A Helical Minibinder for a Cyanobacterial DUF3122 Protein

The target, a DUF3122 domain-containing protein from Cyanophyceae: MSLLLGSSPALAADSWSLSDGAGHRLAAKVFEQPFPEYPSGLRLRLNAVDGQTRLDHTLQLVLTDSLGQEWSLPNRSEELVQRGEAAVPAGSAQFDLDALMPRPSEALPLHLTVPTTAGAFGFDLTPEQAMTLHAMGSVPRPGTDPQA

The starting minibinder, 81 residues long: DEVSLEEFIEMFEEFVLEEAIEYNDEEFYDVIVESMREFVRQIYELLKRKGMSREEFEEYLRKLVNEIYEEYREYKARRQQ

Modelled complex:
């Protein structure tokens, strides 16, 4: 049974759906890095679900709000594979979400610029996704990671 | 009765205009109304799915516009250094 019964948001719970006007679709997850060999903190993981998008594993993810404030999130896609394992899957990427500081306002539209091997693709976040980014990491997490 | 999308957008624009007049900043109204149009529509759909009353729609919009103004004021302050 999960121990975090209602005392904090379930950051490992849901993936978001991101879609642009050109047929690109990604699933995004926010979670805390559970493995001690990597720096602790929040991560944003993206997975292409359109069967064609290949994500870049070196360039930063960029968030902007409608007033032009910009956040650059370092690429952490090396964390998707164990040391000595095969290359990072082309359809997956991961970014350092602790770099999203100060947290963006929940009142403003947010735009996500995702690096891909075919260039940068832009996605507008929904109000609910903006609310989630605004709220995350604002309360210390007293529980444990319920992973196996 | 139930708030229509057109009424919701009208209320949003009215509240933004009130702030723009209060602070004598025409740019605030023009920048915010255009840039927020799709976002406000999405908020309406969210609130409608939650079954919010007319009073709840209005209260939400007042909080939203107040927060937008605070962000805009901070943005303006950063530009003027």
């Amino acid at each position: 049974m999960s121990l975090l019964l209602g005392s904090s948001p379930a950051l490992a719970a849901d993936s978001w759906s991101l879609s642009d006007g050109a047929g690109h679709r990604l699933a995004a997850k926010v979670f805390e890095q559970p493995f001690p060999e990597y720096p602790s903190g929040l991560r944003l993981r993206l997975n292409a679900v359109d069967g064609q998008t290949r994500l870049d594993h070196t360039l930063q993810l960029v968030l902007t709000d409608s007033l032009g404030q910009e956040w650059s999130l370092p690429n952490r896609s090396e964390e998707l594979v164990q040391r000595g394992e095969a290359a990072v899957p082309a359809g997956s990427a991961q970014f350092d979400l602790d770099a999203l500081m100060p947290r963006p306002s929940e009142a403003l539209p947010l735009h996500l610029t995702v690096p891909t091997t075919a260039g940068a693709f832009g996605f507008d976040l929904t109000p609910e996704q903006a609310m989630t980014l605004h709220a995350m990491g604002s309360v210390p997490r007293p529980g444990t990671d319920p992973q196996a | 009765d139930e708030v229509s999308l057109e009424e919701f957008i009208e209320m949003f624009e009215e509240f933004v205009l009130e702030e723009a007049i209060e602070y004598n900043d025409e740019e605030f109204y023009d920048v915010i109304v255009e840039s927020m149009r799709e976002f406000v529509r999405q908020i309406y759909e969210l609130l409608k799915r939650k079954g919010m009353s007319r009073e709840e729609f209005e209260e939400y919009l007042r909080k939203l516009v107040n927060e937008i103004y605070e962000e805009y004021r901070e943005y303006k302050a950063r530009r003027q250094q």

The site comprises three stretches of the target: Asp65 to Gln69, the loop from Ser105 to Pro109, and Leu125 to Met131, which runs into a helix. The binder meets them with its second and third helices. All structures are computed rather than measured, as is every verdict on binding.

Each variant derives from the incumbent, the best design so far, and is compared with it. Mutated residues belong to the binder, and the partners they touch belong to the target.

1. Phe39→Met, Ile43→His, Glu67→Ile and Glu71→Tyr alter both contact helices. In helix 2, Phe39 touches Leu108, Pro109 and Pro127, and Ile43 touches Pro127. In helix 3, Glu67 hydrogen-bonds to Ser105 and meets Ala107, while Glu71 lies against Ser105 and Leu108. With these mutations, the binder is expected to bind far less tightly. No reliable complex emerges, so the cause is unresolved.

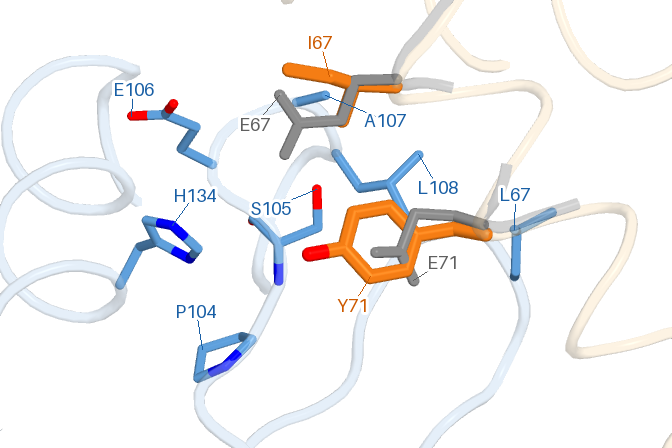
Glu71→Tyr and Glu67→Ile on the earlier pose near target Ser105, Ala107 and Leu108, with old side chains gray, new ones orange and target residues blue. Each close-up shows one of several predicted models, with close polar atoms joined by dashes; some don't hold up in repeat predictions, and the text doesn't count them.

2. Phe39→Trp, Leu64→Val and Glu67→Tyr change residues lying along target Ala107 to Pro109, with Leu64 reaching Ala107 from helix 3. Predicted binding suffers greatly. The binder cannot be placed with confidence; two bulkier side chains may crowd the loop.

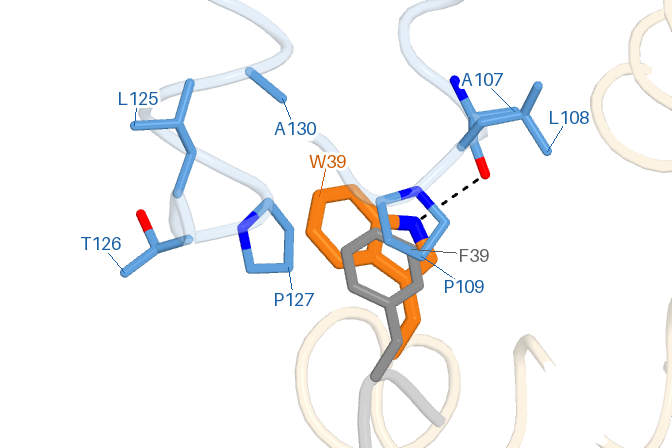
Phe39→Trp among target Leu108, Pro109 and Pro127.

3. Glu71→Ser shortens the neighbor of Ser105 and Leu108, and Arg78→Gln replaces a helix 3 residue grazing Gln69. This variant is predicted to engage the target less tightly than the incumbent does. Ser71 hydrogen-bonds to Ser105 but leaves Leu108, while Gln78 still grazes Gln69. The new bond probably fails to repay the lost packing.

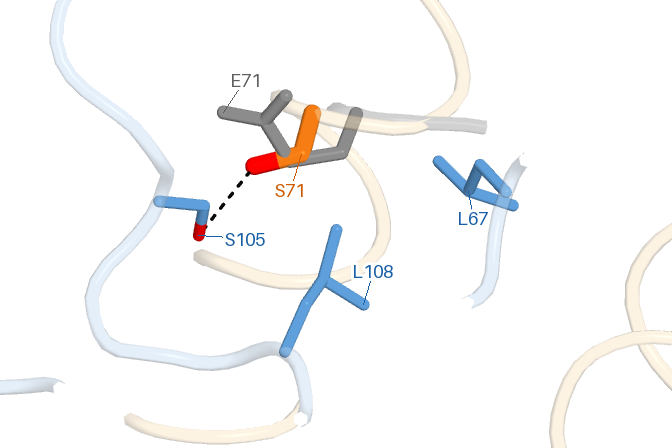
Glu71→Ser beside target Leu67, Ser105 and Leu108.

4. Leu46→Lys changes a helix 2 contact with Glu128 and Met131, and Glu67→Trp changes one with Ser105 and Ala107. Relative to the incumbent, they make the modelled interaction much weaker. No dependable pose results. Partly burying a lysine or accommodating a large indole could each be costly.

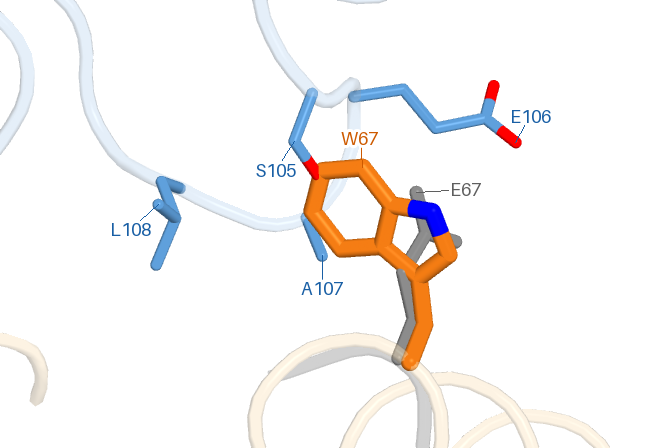
Glu67→Trp on the earlier pose, beside target Ser105 to Leu108.

5. Phe39→Leu, Leu64→Met and Tyr75→Leu replace, respectively, the ring between Pro109 and Pro127, a contact with Ala107, and a helix 3 ring resting on target Leu67. The prediction: a much worse binder. Its placement is uncertain, and the loss of two broad aromatic surfaces is one possible reason.

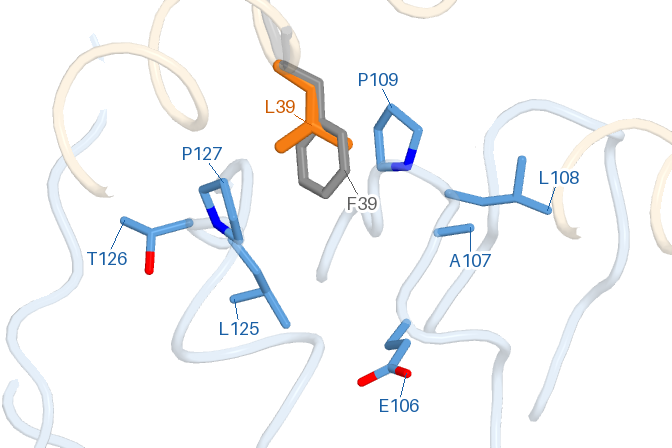
Phe39→Leu on the earlier pose, near target Leu108, Pro109 and Pro127.

6. Leu64→Tyr and Ile68→Phe enlarge the helix 3 residues touching Ala107 and Leu108, respectively. With both, the binder is expected to bind far less tightly. No convincing complex forms in the model, perhaps because the rigid rings hold the helix away from the loop.

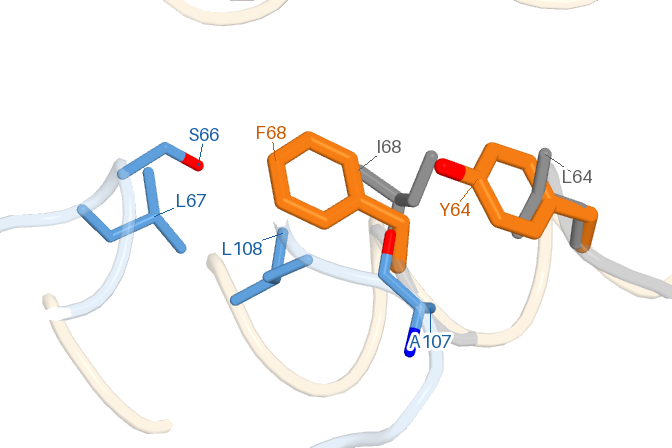
Ile68→Phe and Leu64→Tyr on the earlier pose, near target Leu67, Ala107 and Leu108.

7. Glu14→Arg lies in helix 1, without a lasting contact. It accompanies Leu46→Met, facing Glu128 and Met131, and Glu71→Gln, facing Ser105 and Leu108. Predicted binding improves, and the variant becomes the incumbent. Met46 and Gln71 keep the same partners, while an unfavorable approach of binder Glu67 to target Glu106 disappears. A less negative binder may suit this acidic site, although no mutation is isolated.

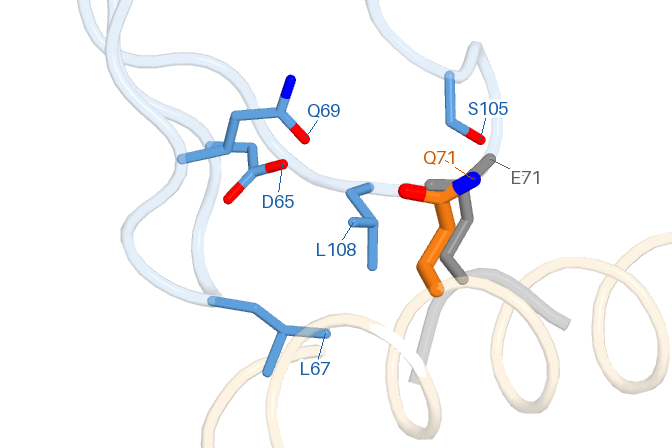
Glu71→Gln near target Leu67, Ser105 and Leu108.

8. Glu70→Arg changes a helix 3 residue with no regular partner, and Tyr75→Arg replaces the ring on target Leu67. The variant is predicted to engage the target more tightly than the incumbent, and succeeds it. Arg75 retains Leu67, forms a salt bridge with Asp65, and both touches and hydrogen-bonds to Gln69. Arg70 stays free, and binder Met36 loses a contact with Leu108. Arginine's nonpolar stem and charged tip plausibly match the mixed patch around Leu67, though overall charge may contribute.

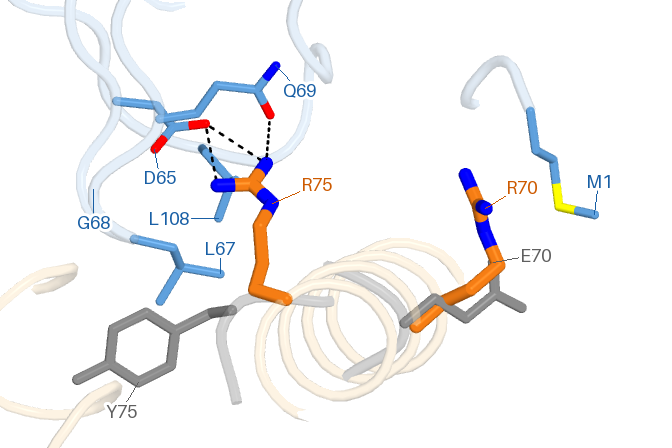
Tyr75→Arg and Glu70→Arg, with the old binder laid onto the new pose, near target Asp65, Leu67 and Gln69.

9. Tyr60→Asp, Arg75→His and Arg78→Glu all fall in helix 3. Tyr60 touches Leu3, Leu5 and Met131, Arg75 pairs with Asp65, and Arg78 brushes Gln69. Relative to the incumbent, the computed interaction is much weaker. Asp60 keeps only Leu3, and Glu78 has no partner. His75 meets Leu67 and Gly68, hydrogen-bonding to the former's backbone, but loses Asp65 and Gln69. Lost packing, the broken salt bridge and added negative charge may all matter.

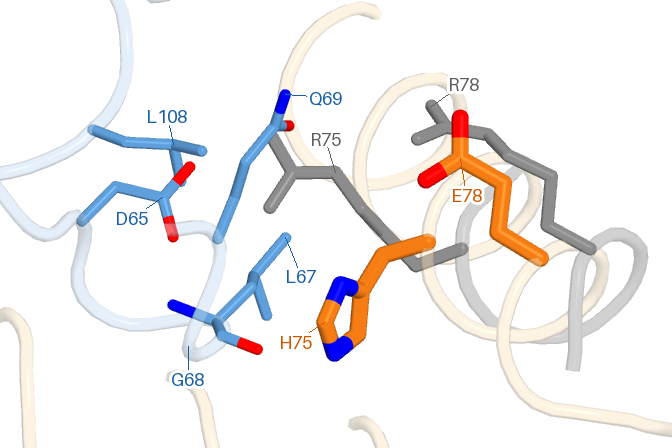
Arg75→His and Arg78→Glu near target Asp65, Leu67, Gly68 and Gln69.

10. Ser35→Asn alters a helix 2 residue skimming Ser66 and Pro109. With it come Tyr60→Leu, facing Leu3, Leu5 and Met131, and Ile68→Glu, facing Leu108. The forecast: a far worse binder. No trustworthy pose is found, but a carboxylate against nonpolar Leu108 is a likely liability.

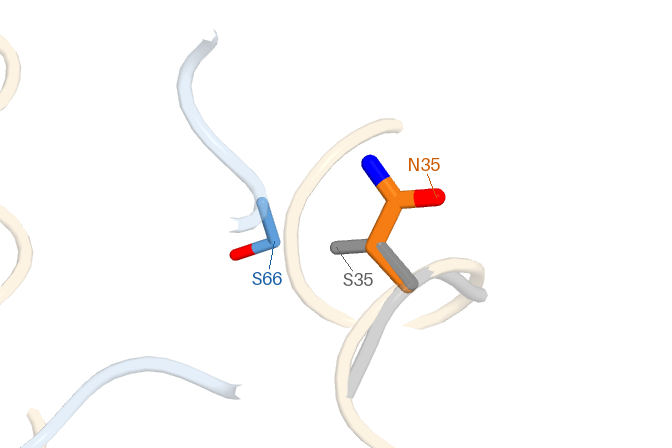
Ser35→Asn on the earlier pose, beside target Ser66.

11. Ile21→Arg changes a helix 1 residue outside the interface, and Met52→Ala trims a loop residue touching Leu5. With these, the binder is expected to bind about as tightly, and the incumbent stands. Neither new residue holds a contact, suggesting that the methionine's contribution is small.

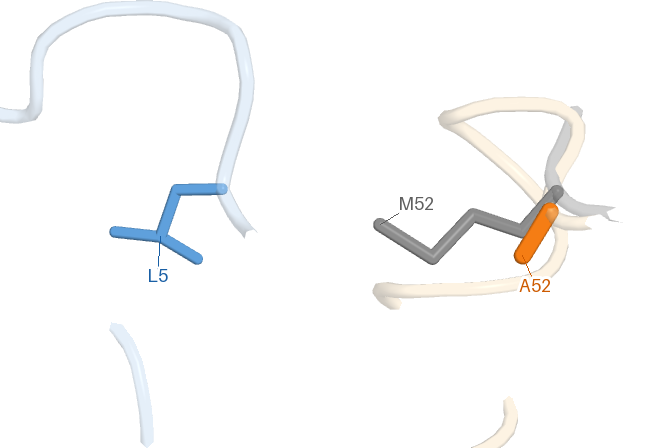
Met52→Ala beside target Leu5.

12. Phe39→Asn, Gln42→Lys, Met46→Asn and Arg49→Gly run along helix 2. Phe39 spans Ala107 to Pro109 and shares Pro127 with Gln42, Met46 meets Glu128 and Met131, and Arg49 forms a salt bridge with Glu128. Modelled binding suffers severely. The complex is no longer well defined, probably because nonpolar surface and a charge pair vanish together.

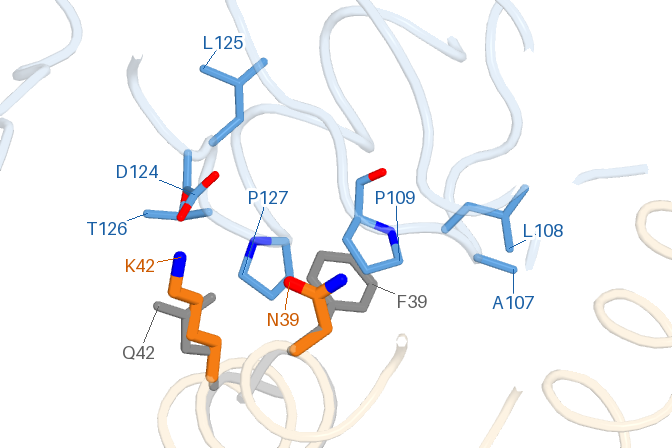
Phe39→Asn and Gln42→Lys on the earlier pose, near target Leu108, Pro109 and Pro127.

13. Met36→Ala, in helix 2, joins Met52→Ala and Leu64→His; the old residues touch Pro109, Leu5 and Ala107, respectively. The variant is predicted to engage the target less tightly than the incumbent. Ala36 scarcely reaches Pro109, Ala52 releases Leu5, and His64 lies against Ala107, hydrogen-bonding to its backbone. Binder Phe39, Ile68 and Tyr72 gain contacts. Since Met52→Ala appears tolerated in variant 11, burial of the polar histidine or shortening at position 36 is the likelier cost.

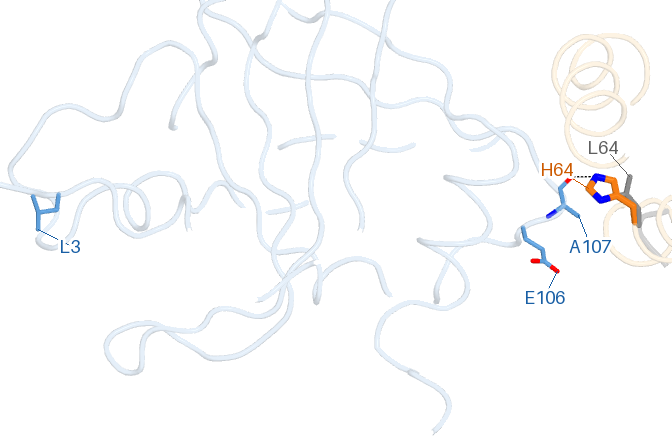
Leu64→His near target Leu3, Glu106 and Ala107.

14. Tyr60→Pro removes the ring contacting Leu3, Leu5 and Met131, and Glu67→Lys reverses a charge beside Ala107. Relative to the incumbent, they make the predicted interaction far weaker. Lys67 keeps Ala107 and gains a salt bridge with Glu106, but Pro60 holds no contact. Proline lacks a backbone amide hydrogen and may also distort helix 3, masking any benefit from lysine.

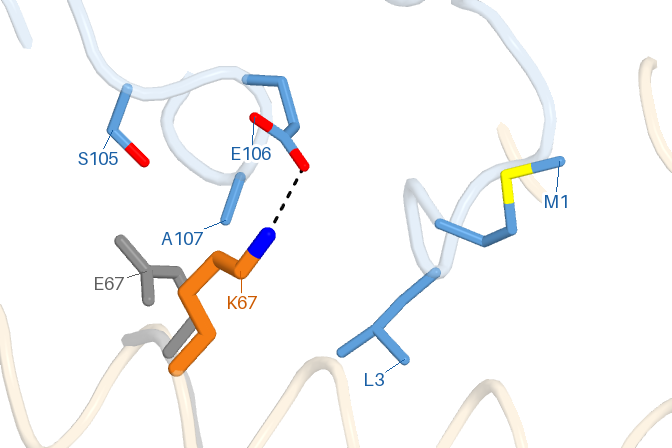
Glu67→Lys beside target Ser105, Glu106 and Ala107.

15. Ile32→Asn, in helix 2, and Arg78→His change residues grazing Leu67 and Gln69, respectively. Phe39→Tyr modifies the ring between the target's prolines, and Arg75→Phe replaces the partner of Asp65. The computed result: a worse binder. Tyr39 hydrogen-bonds to the Glu106 backbone but leaves Ala107, while Asn32 and His78 lack partners. Phe75 still covers Leu67 and Gln69, but without arginine's salt bridge and hydrogen bond, which may explain part of the decline.

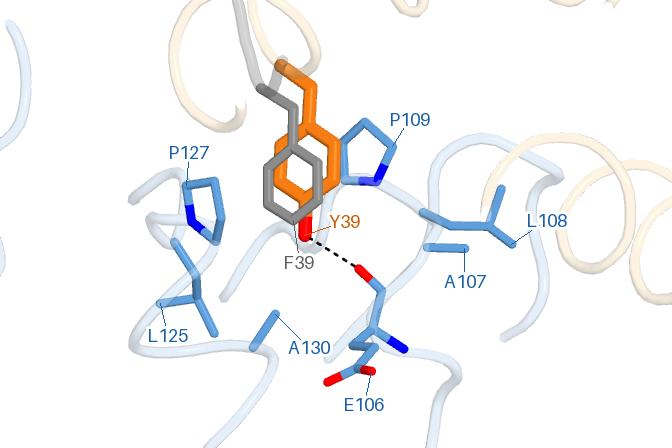
Phe39→Tyr among target Glu106, Leu108, Pro109 and Pro127.

16. Ser35→Thr, Met36→Ser and Leu64→Met affect, in turn, a light touch on Ser66 and Pro109, a firmer one on Pro109, and a contact with Ala107. With them, the binder is expected to bind about as tightly, and the incumbent stays. Thr35 and Met64 keep the same partners, while Ser36 only brushes Pro109. New contacts from binder Ile68 to target Ala107 and binder Tyr72 to target Leu67 may compensate.

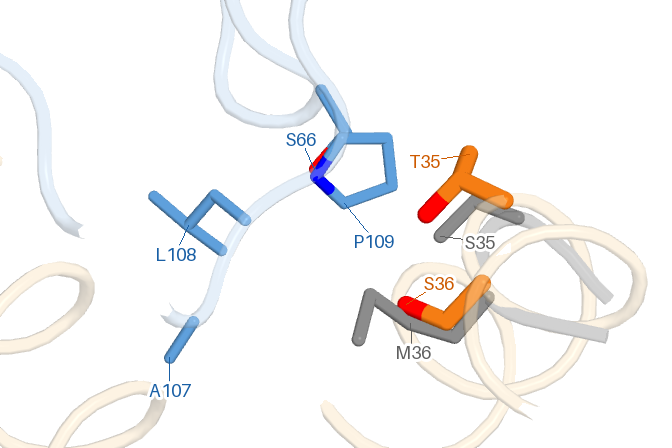
Met36→Ser and Ser35→Thr near target Ser66 and Pro109.

17. Glu19→Tyr, at a helix 1 position without a partner, accompanies Met36→Ser, Ile43→Thr and Leu64→Met, whose old residues touch Pro109, Pro127 and Ala107, respectively. Predicted binding improves, giving a new incumbent. Tyr19 stays free, Ser36 and Thr43 merely graze their prolines, and Met64 keeps Ala107. Elsewhere, binder Phe39 gains Ala130, Met46 gains Pro127, and Ile68 gains Ala107. Smaller neighbors may let helix 2 settle closer. Comparison with variant 16 points toward Thr43, Tyr19 or the retained Ser35, without separating them.

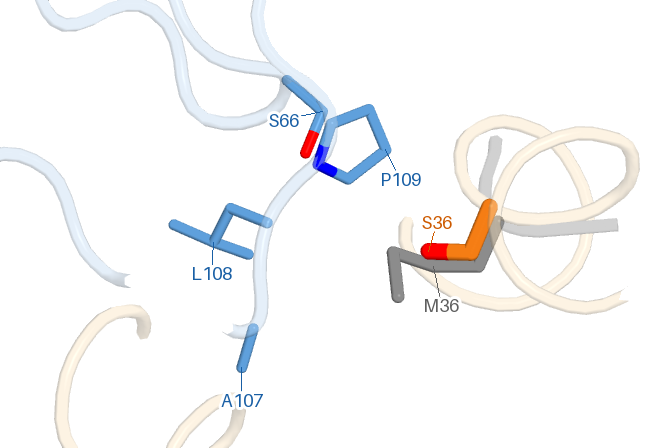
Met36→Ser near target Ser66, Leu108 and Pro109.

18. Phe39→Ile, Met46→Phe and Met64→Trp reshape three nonpolar contacts. Phe39 touches Ala107 to Pro109, Pro127 and Ala130; Met46 touches Pro127, Glu128 and Met131; and Met64 touches Ala107. The variant is predicted to engage the target far less tightly than the incumbent. It finds no secure pose, suggesting that hydrophobicity cannot substitute for shape.

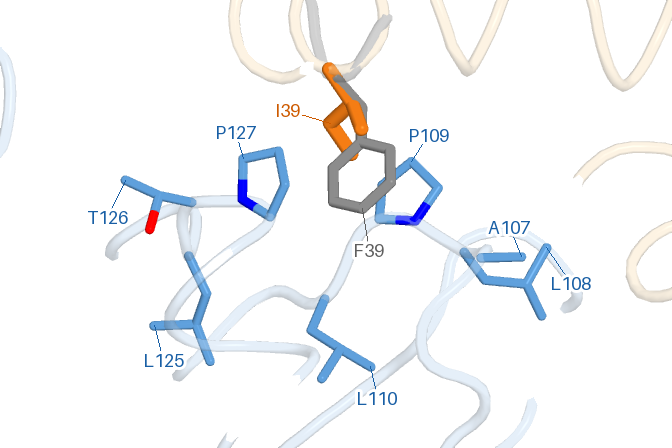
Phe39→Ile on the earlier pose, near target Leu108, Pro109 and Pro127.

The best design is variant 17, which also carries the mutations of variants 7 and 8 and is predicted to bind far better than the starting design: DEVSLEEFIEMFERFVLEYAIEYNDEEFYDVIVESSREFVRQTYEMLKRKGMSREEFEEYLRKMVNEIYRQYRERKARRQQ

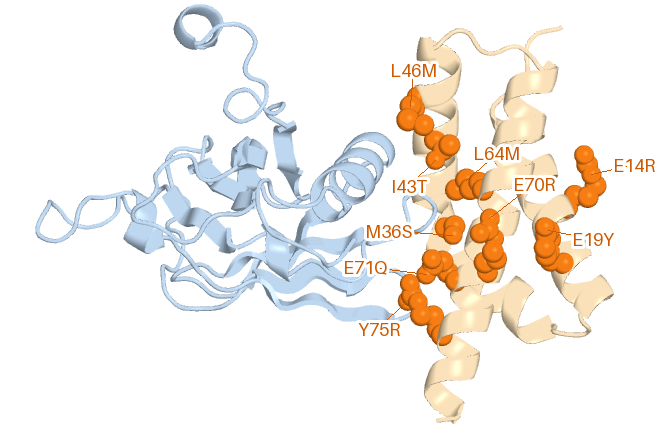
The final complex, with the target pale blue, the binder pale orange and side chains that differ from the start as orange spheres.

For this target, the predictions favor phenylalanine at binder position 39, bridging the target's Ala107 to Pro109 loop and the helix beginning at Pro127. Every variant replacing it fares worse, though always with other mutations present. Around it they favor flexible or aliphatic packing from binder Met46, Met64 and Ile68, supported by Gln42 on Pro127, Gln71 on Ser105 and Leu108, and Tyr72 on target Leu67. Small side chains suffice at positions 36 and 43. At the edges, they favor binder Arg49 and Arg75 opposite target Glu128 and Asp65.

The disfavored combinations place aromatic bulk at binder positions 64, 67 or 68, put strongly polar groups at 46 or 68, shorten position 71, or remove Arg75. Binder Tyr60 also seems worth keeping, although it is not among the final model's main contacts. A new hydrogen bond or salt bridge does not rescue predicted binding in the variants that give up substantial packing to gain it.